# Design review: an antibody Fv against a Pseudomonadaceae DUF192 protein

The binder covers a surface of strands and adjoining loops, with one helix at its edge, on a DUF192 domain-containing protein from Pseudomonadaceae. No one has measured binding here, and all structures and outcomes come from computational prediction.

Target sequence: MSAPIRPVQVWRGDRLLVELQLFRAFSPWQRARGLLGRPSPGALQGHWLQPCNAVHSWFMGYAIDLLFLDASGRVIKRVVALQPWRMAACRHARSVIELAAGEARRLSIEEGDLCLSAP

Starting Fv: VH: EVQLVESGGDLVKPGGSLKLSCAASGFTFSDYFMSWVRQTPDKRLEWVATISLVGSSTYYPDTVKGRFTISRDNAKNTLYLQMSSLKSEDTAMYYCTRDGEDESGLEITFAYWGQGTSVTVSS VL: NIMMTQSPSSLAVSAGEKVTMNCKSSQSLYDDGGVRKYLAWYQQKPGQSPKLLIYWESIRASGVPDRFTGSGSGTDFTLTISSVQTEDLAVYYCHQDVGADNETFGGGTKLEIK

This is the structural model for those sequences.
Amino acid sequence: MSAPIRPVQVWRGDRLLVELQLFRAFSPWQRARGLLGRPSPGALQGHWLQPCNAVHSWFMGYAIDLLFLDASGRVIKRVVALQPWRMAACRHARSVIELAAGEARRLSIEEGDLCLSAP
Amino acid sequence: EVQLVESGGDLVKPGGSLKLSCAASGFTFSDYFMSWVRQTPDKRLEWVATISLVGSSTYYPDTVKGRFTISRDNAKNTLYLQMSSLKSEDTAMYYCTRDGEDESGLEITFAYWGQGTSVTVSS
Amino acid sequence: NIMMTQSPSSLAVSAGEKVTMNCKSSQSLYDDGGVRKYLAWYQQKPGQSPKLLIYWESIRASGVPDRFTGSGSGTDFTLTISSVQTEDLAVYYCHQDVGADNETFGGGTKLEIK
């Protein structure tokens, strides 16, 4: 049974920047496990961990980009290329989007951008 | 050397307004969440406001929500607190604080503190 | 709201004595299986600003002497000073930010030197 993959729109003001295809991870085990045992996400793909305000990269073999979102879905911290065996956290975040390393820069996603899940 | 210098504290009457400033130096200002923390005359500490790196998000406890506005000017390395509808309970020393991060990526809340600026709300 | 309760509210000891002060939270600060340990201790000497002492429950901030030790277990946290020095006269505050929208401090423990 495949996990739900949902479109997530990234906005800057009233301009749509990009649409991502994100796997929504709600379970504590999915959040604690992270991307362990999974390949790096592809272009425009990733995971949306909810609720979440801290991520580790323990036991991973590749770097990832992180977007920390507040309750409204606004990017409040961006971490570029979190290396294996590290952590990142943002105490005011309510969720985290995980992308392939370099993807946040390639797509020009910045702090202040708004991430909305389309129904 | 991280330096945070608050200013703008004053004696004001209840219902009045006041704007505090915090001049930051010794670090890349836009890389850090900034906060205001106050200390009341009975020496209790209370978090007042936090602002995100680019100012897109702000956070407040219920005690000040709707009356206080935190803002930042990253070009001037300055943090602000606009206070309105001031009450006697807002009498405190107001501190500017900066978060930090250690080598392992662990977030450090209120890692650096300024010297404070005093606000007195009294008839 | 996560309430933080510190005890004792004050104490007086002689230099060289061991001091333990406590901080209790109204709910666990170890969300997500203990990954987040957002419990900190701050020291405020007379006439000075608060200074970070310990973060993430037990990690000493840079320049903090190793006589200061933080420990805890979910809702109960302890700051220990193994051999108090005269310069340790201060108020000590615990702080939590797991509740993200309502960061709270304990009421403080005032340490006096006899």
């Amino acid at each position: 049974m495949s996990a739900p993959i949902r479109p997530v729109q990234v906005w800057r003001g009233d301009r749509l920047l990009v649409e991502l295809q994100l796997f929504r991870a709600f379970s504590p085990w999915q959040r604690a496990r992270g991307l362990l045992g999974r390949p790096s996400p592809g272009a425009l793909q990733g995971h949306w961990l909810q609720p979440c305000n801290a991520v580790h990269s323990w036991f991973m073999g590749y770097a990832i980009d992180l977007l920390f979102l507040d309750a409204s879905g606004r990017v409040i911290k961006r971490v570029v290329a979190l290396q294996p065996w590290r952590m990142a956290a943002c105490r005011h975040a309510r969720s985290v989007i995980e992308l392939a390393a370099g993807e946040a820069r390639r797509l020009s996603i910045e702090e202040g951008d708004l991430c909305l899940s389309a129904p | 050397e991280v330096q945070l210098v608050e200013s703008g504290g004053d004696l004001v009457k209840p219902g009045g307004s006041l704007k505090l400033s915090c001049a930051a130096s010794g670090f890349t200002f836009s890389d850090y969440f900034m906060s205001w923390v106050r200390q009341t005359p009975d020496k209790r500490l209370e978090w007042v406001a936090t602002i995100s790196l680019v100012g897109s998000s702000t956070y407040y406890p219920d005690t000040v929500k709707g009356r206080f506005t935190i803002s930042r000017d990253n070009a001037k390395n300055t943090l602000y607190l606009q206070m309105s509808s001031l009450k006697s309970e807002d009498t405190a020393m107001y501190y500017c604080t900066r978060d930090g991060e250690d080598e392992s990526g662990l977030e450090i809340t209120f890692a650096y503190w300024g010297q404070g600026t005093s606000v007195t709300v009294s008839s | 709201n996560i309430m933080m309760t510190q005890s004792p509210s004050s104490l007086a000891v002689s230099a060289g004595e061991k001091v333990t002060m406590n901080c209790k939270s109204s709910q666990s600060l170890y969300d997500d299986g203990g990954v987040r340990k957002y419990l900190a201790w701050y020291q405020q000497k007379p006439g000075q600003s608060p200074k970070l002492l310990i973060y993430w429950e037990s990690i000493r901030a840079s320049g903090v002497p190793d006589r200061f030790t933080g420990s805890g277990s979910g809702t109960d946290f302890t700051l220990t000073i193994s051999s108090v020095q005269t310069e340790d006269l201060a108020v000590y505050y615990c702080h939590q930010d797991v509740g993200a929208d309502n960061e709270t401090f304990g009421g403080g423990t005032k340490l006096e030197i006899k």

Binder residues are labelled HC (heavy chain) or LC (light chain), and residues without either label belong to the target. Numbering runs sequentially along each chain and follows no antibody scheme.

In the starting model, CDR-H3 lies along target Met87 to Arg91, and CDR-L3 meets Arg91 and His92. CDR-H1 rests on Ile76 and Cys90, while CDR-H2 reaches Asp70, Arg74, Ile76, His92 and Glu111. CDR-L1 faces Asn53, Ala54 and the helical Arg31.

## 1. HC Thr50 to Ser

This candidate changes HC Thr50 to Ser, and its predicted binding is weaker than that of the parent sequence, the best design so far.

The CDR-H2 threonine sits against target His92. Serine keeps the hydroxyl but lacks the methyl group, which may supply packing or help hold the local shape. The mutant complex cannot be modelled reliably, so this remains an inference. Threonine stays.

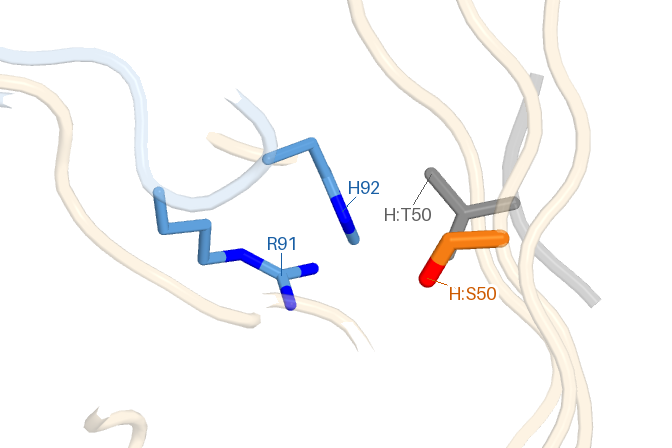
HC Thr50 to Ser beside target Arg91 and His92, with the old side chain in gray, the new one in orange and target residues in blue. Here and below, any dashes link polar atoms that lie close in one sampled model; the text counts only contacts that most of the models share.

## 2. LC Tyr30 to Pro

For the LC Tyr30 to Pro candidate, the interface is predicted to bind better.

Neither residue makes a lasting contact with the target, but the rest of CDR-L1 engages differently. The LC Asp32 backbone gains a hydrogen bond to Arg31, LC Gly34 pairs backbone to backbone with Asn53, and LC Val35 settles against Asn53, while LC Arg36 leaves Ala54. Proline restricts the backbone and may favor a loop shape that fits this edge of the site. The mutation enters the parent sequence.

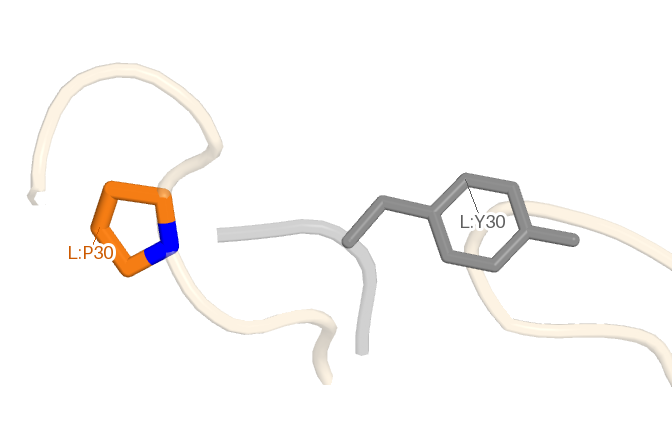
LC Tyr30 to Pro, with the old binder superimposed on the new pose and no target residue near enough to draw.

## 3. HC Thr109 to Asp

Judged against the parent sequence, HC Thr109 to Asp confers greatly diminished predicted binding.

The CDR-H3 threonine lies against target Arg91, and aspartate keeps that contact while adding a salt bridge. However, Arg91 already pairs with HC Asp99, HC Glu107 and LC Glu103, so another carboxylate may cost more in repulsion and lost hydration than it returns. LC Gly34 also loses its bond to Asn53, and LC Val35 leaves Asn53 and Arg94. The mutation is dropped.

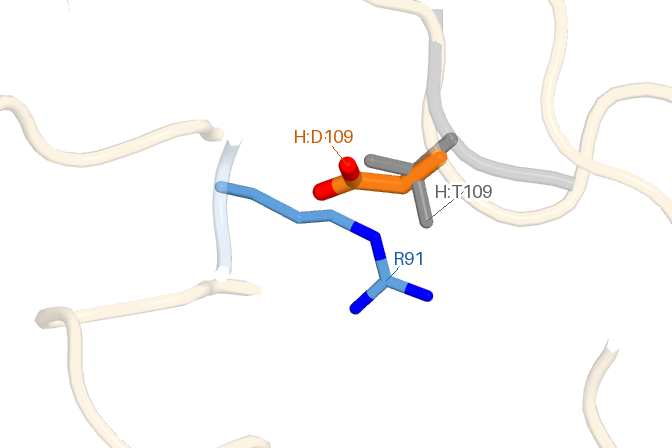
HC Thr109 to Asp beside target Arg91.

## 4. HC Asp99 to Gly

In the HC Asp99 to Gly candidate, the binder's modelled hold on the target is far weaker.

Glycine cannot replace the salt bridge between this CDR-H3 aspartate and target Arg91, and it may also loosen the base of the loop. No dependable pose emerges to separate these explanations. The parent sequence keeps aspartate.

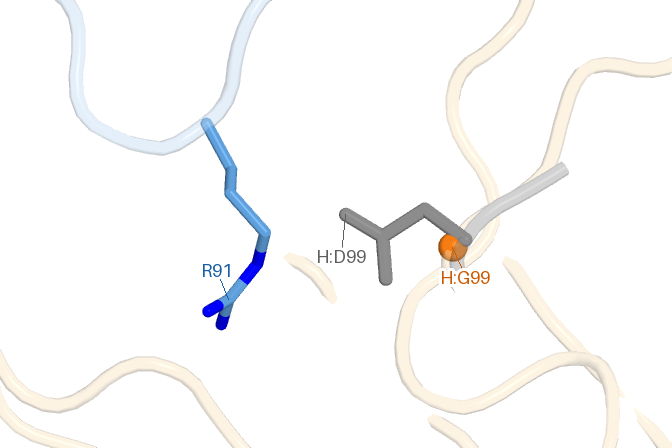
HC Asp99 to Gly, shown with target Arg91.

## 5. HC Phe33 to Tyr

Once HC Phe33 is changed to Tyr, the predicted interaction is severely undermined.

In the parent sequence, this CDR-H1 ring nestles against target Ile76, Cys90 and His92. Tyrosine adds only a hydroxyl, which may lack room or a hydrogen-bond partner there. The candidate's placement is too uncertain to confirm either possibility, and phenylalanine is retained.

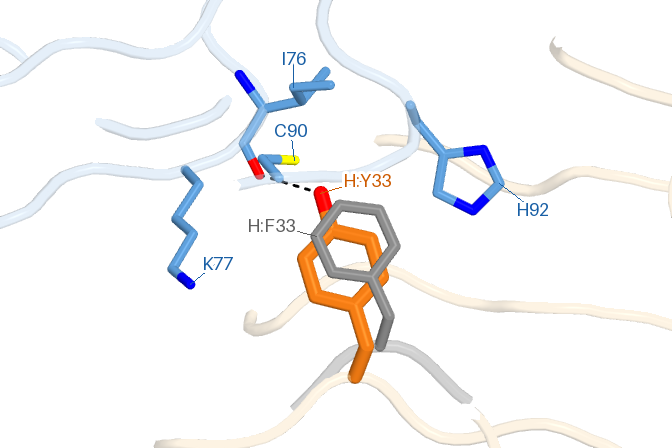
HC Phe33 to Tyr among target Ile76, Lys77, Cys90 and His92.

## 6. HC Thr50 to Tyr

The candidate assessed here is HC Thr50 to Tyr, and its computed binding is weaker than that of the parent sequence.

Tyrosine reaches target Arg91 as well as His92, and LC Ala100 gains packing against His92. Meanwhile HC Phe33 trades His92 for Lys77, and LC Val35 loses Arg94. The larger ring may disturb its neighbors. Since serine also fares worse, the position seems suited to threonine's size and branched shape, and threonine remains.

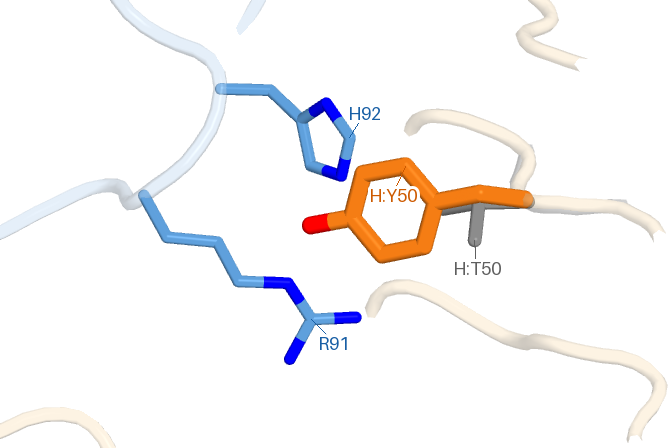
HC Thr50 to Tyr beside target Arg91 and His92.

## 7. LC Gly33 to Ala

With LC Gly33 to Ala, the interface is expected to bind about as well as before.

Glycine only grazes target Arg31, whereas alanine bonds to it through the backbone and touches Pro28 and Ala32. LC Gly34 and LC Arg36 gain contacts with Ala54. In exchange, LC Asp32 loses its backbone bond to Arg31, and LC Val35 leaves Asn53 and Arg94. The gains and losses appear to cancel, and the mutation is not carried forward.

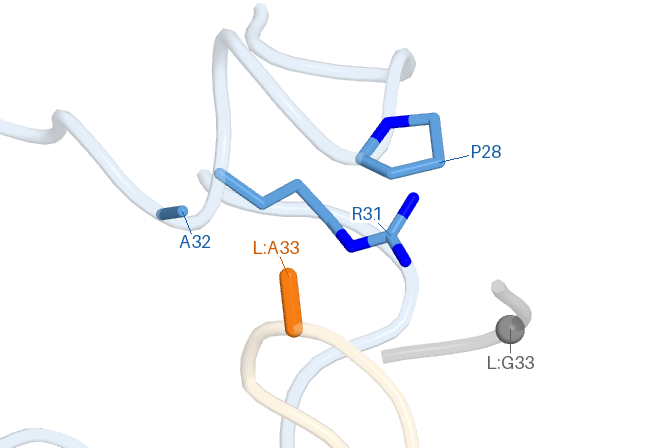
LC Gly33 to Ala near target Pro28, Arg31 and Ala32, with the old binder superimposed on the new pose.

## 8. LC Glu103 to Trp

Relative to the parent sequence, LC Glu103 to Trp gives much poorer predicted binding.

This CDR-L3 glutamate forms a salt bridge with target Arg91 and a hydrogen bond with His92. Tryptophan removes the charge and brings a bulky ring to a polar cluster. Either could explain the loss, though the mutant has no trustworthy pose to inspect. Glutamate stays.

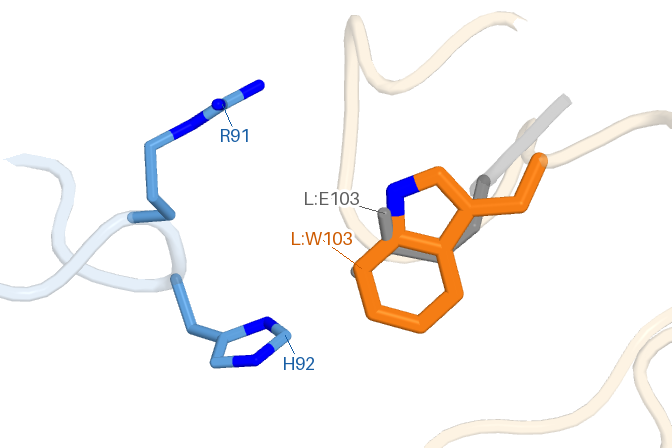
LC Glu103 to Trp, shown with target Arg91 and His92.

## 9. HC Glu103 to Pro

In the HC Glu103 to Pro candidate, the binder's hold is predicted to be weaker.

The glutamate merely brushes target Arg86, and proline makes no consistent contact, so direct interactions explain little. Proline may constrain CDR-H3 unfavorably. Elsewhere, LC Asp32 loses its backbone bond to Arg31 and LC Val35 loses Arg94. The parent sequence is unchanged.

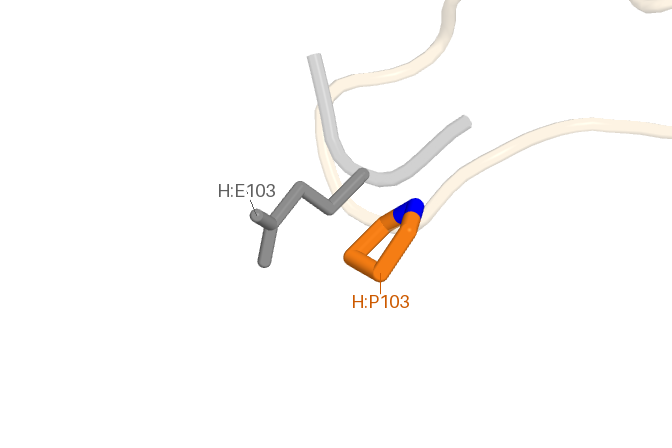
HC Glu103 to Pro, with no target residue near enough to draw.

## 10. HC Val54 to Ala

Once HC Val54 becomes Ala, the modelled interaction is preserved at about the strength of the parent sequence.

Both side chains touch target Glu111. With alanine, Glu111 gains hydrogen bonds from HC Ser52 and the backbones of HC Leu53, HC Ala54 and HC Gly55. However, HC Leu53 loses its packing there, and HC Ser57 loses its bond to Asp70. These losses, together with the cost of drawing a carboxylate out of water, may offset the new bonds. Valine is kept.

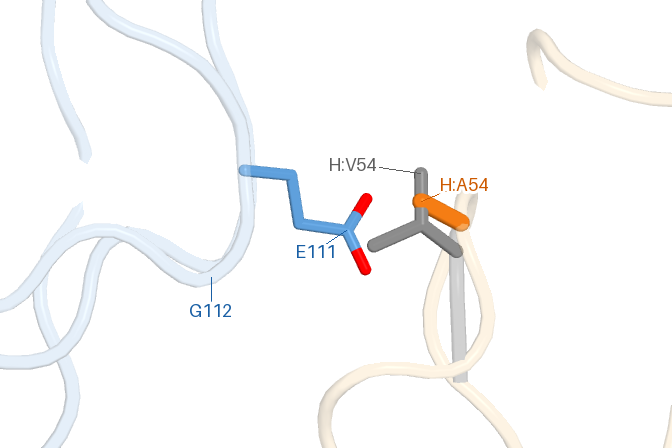
HC Val54 to Ala beside target Glu111 and Gly112.

## 11. LC Asp97 to Gln

Here the mutation is LC Asp97 to Gln, and predicted binding is on par with that of the parent sequence.

The CDR-L3 aspartate rests against target Arg91. Glutamine does likewise and adds a hydrogen bond to the Arg91 backbone. A neutral polar residue therefore seems able to stand in for this acid, though without a clear benefit. Aspartate remains.

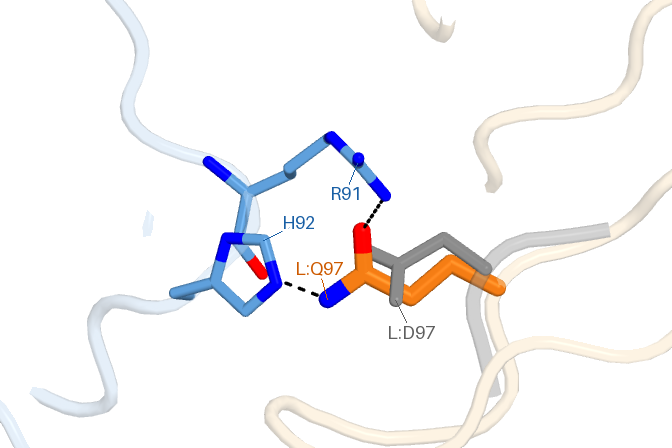
LC Asp97 to Gln near target Arg91 and His92.

## 12. LC Gly34 to Tyr

For the LC Gly34 to Tyr candidate, the interface is computed to bind much as before.

Tyrosine keeps glycine's backbone pairing with target Asn53 and extends it to Ala54. It also bonds to the backbones of Arg31 and Ala32 and lies against those residues, Leu49 and Cys52. LC Gly99 gains a backbone bond to Arg94. Against this, LC Asp32 loses its backbone bond to Arg31, and LC Val35 leaves Asn53 and Arg94. CDR-L1 apparently exchanges one set of contacts for another of similar worth, and the mutation is not adopted.

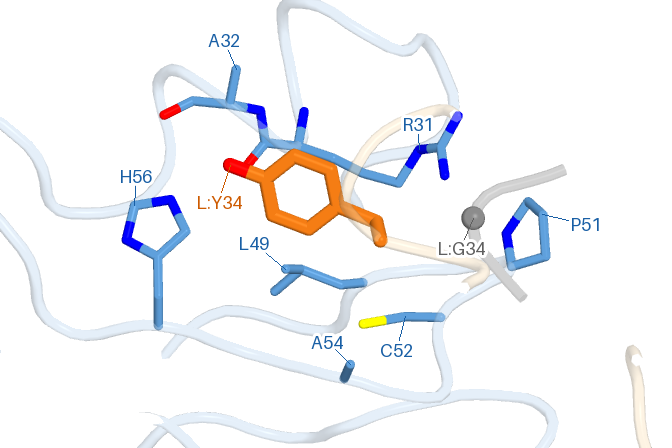
LC Gly34 to Tyr among target Arg31, Ala32, Leu49, Pro51, Cys52, Ala54 and His56, with the old binder superimposed on the new pose.

## 13. HC Glu107 to Asp

Judged against the parent sequence, HC Glu107 to Asp confers greatly improved predicted binding.

The shorter CDR-H3 side chain still touches target Ala89 and Cys90 and still bonds to the Arg91 backbone, but it gives up the salt bridge and packing with Arg91. LC Trp56 gains contact with Ala89, while LC Asp32 loses its backbone bond to Arg31. The contacts alone do not explain so large a gain. Aspartate may hold the backbone bond with less flexibility, or ease the crowding of acids around the arginine. The mutation joins the parent sequence.

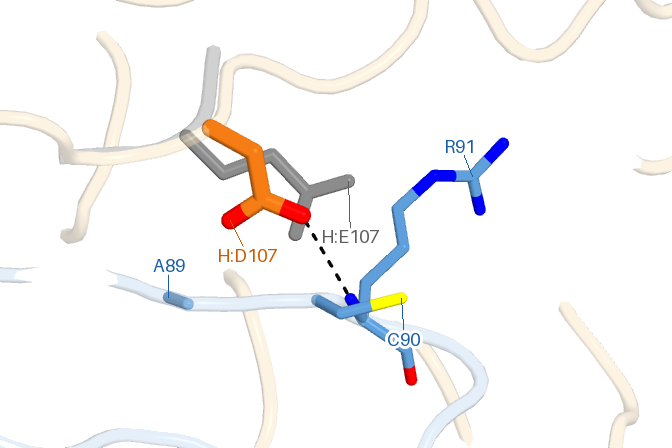
HC Glu107 to Asp beside target Ala89, Cys90 and Arg91.

## 14. HC Phe33 to Val

In the HC Phe33 to Val candidate, the binder's expected hold is weaker.

Valine gives up the ring's contacts with target Ile76, Cys90 and His92 and only skims Arg91. HC Ser35 gains a hydrogen bond to Arg91, which apparently does not compensate. Together with the tyrosine result, this suggests a site suited to a large, wholly nonpolar ring. Phenylalanine stays.

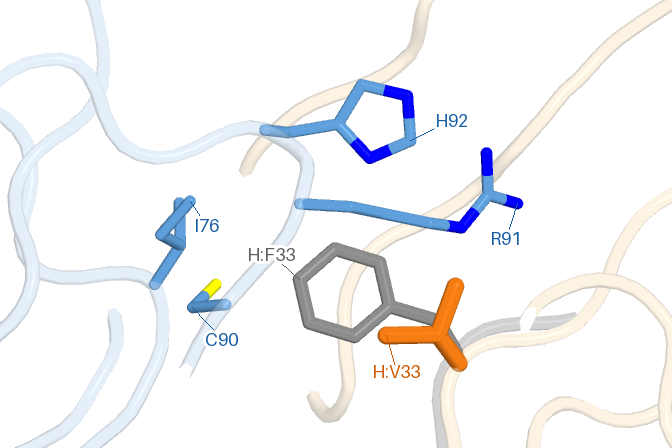
HC Phe33 to Val among target Ile76, Cys90, Arg91 and His92.

## The final design and what the target favors

The best design carries LC Tyr30 to Pro and HC Glu107 to Asp. It is predicted to bind far better than the starting Fv, with moderate confidence in the modelled interface.

Final Fv: VH: EVQLVESGGDLVKPGGSLKLSCAASGFTFSDYFMSWVRQTPDKRLEWVATISLVGSSTYYPDTVKGRFTISRDNAKNTLYLQMSSLKSEDTAMYYCTRDGEDESGLDITFAYWGQGTSVTVSS VL: NIMMTQSPSSLAVSAGEKVTMNCKSSQSLPDDGGVRKYLAWYQQKPGQSPKLLIYWESIRASGVPDRFTGSGSGTDFTLTISSVQTEDLAVYYCHQDVGADNETFGGGTKLEIK

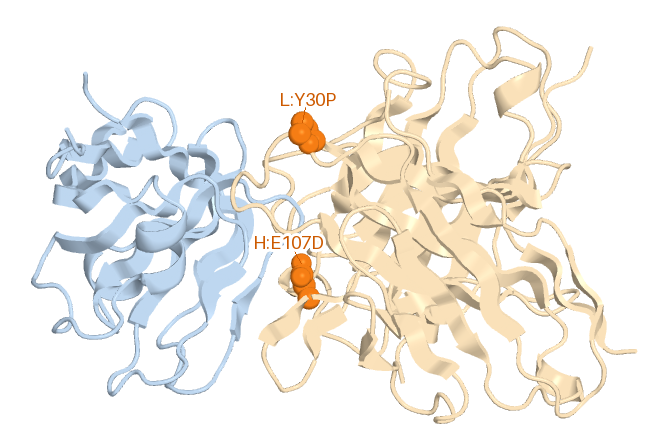
The final complex, with the target in pale blue, the binder in pale orange, and the side chains from LC Tyr30 to Pro and HC Glu107 to Asp as orange spheres.

The predictions favor an interface centered on target Arg91 and His92. HC Asp99 and LC Glu103 supply salt bridges to Arg91, while LC position 97 accepts either aspartate or glutamine. At HC position 107, the short aspartate bonded to the Arg91 backbone is preferred over glutamate. Nearby packing is best served, among the residues tried, by phenylalanine at HC position 33 and threonine at HC positions 50 and 109.

At the edge of the site, the predictions favor proline at LC position 30, probably for loop shape. The added contacts from mutations at LC positions 33 and 34 and HC position 54 bring no clear gain. The models argue against another acid at HC position 109, proline at HC position 103, resizing HC Phe33 or HC Thr50, and giving up the acidic side chains of HC Asp99 or LC Glu103.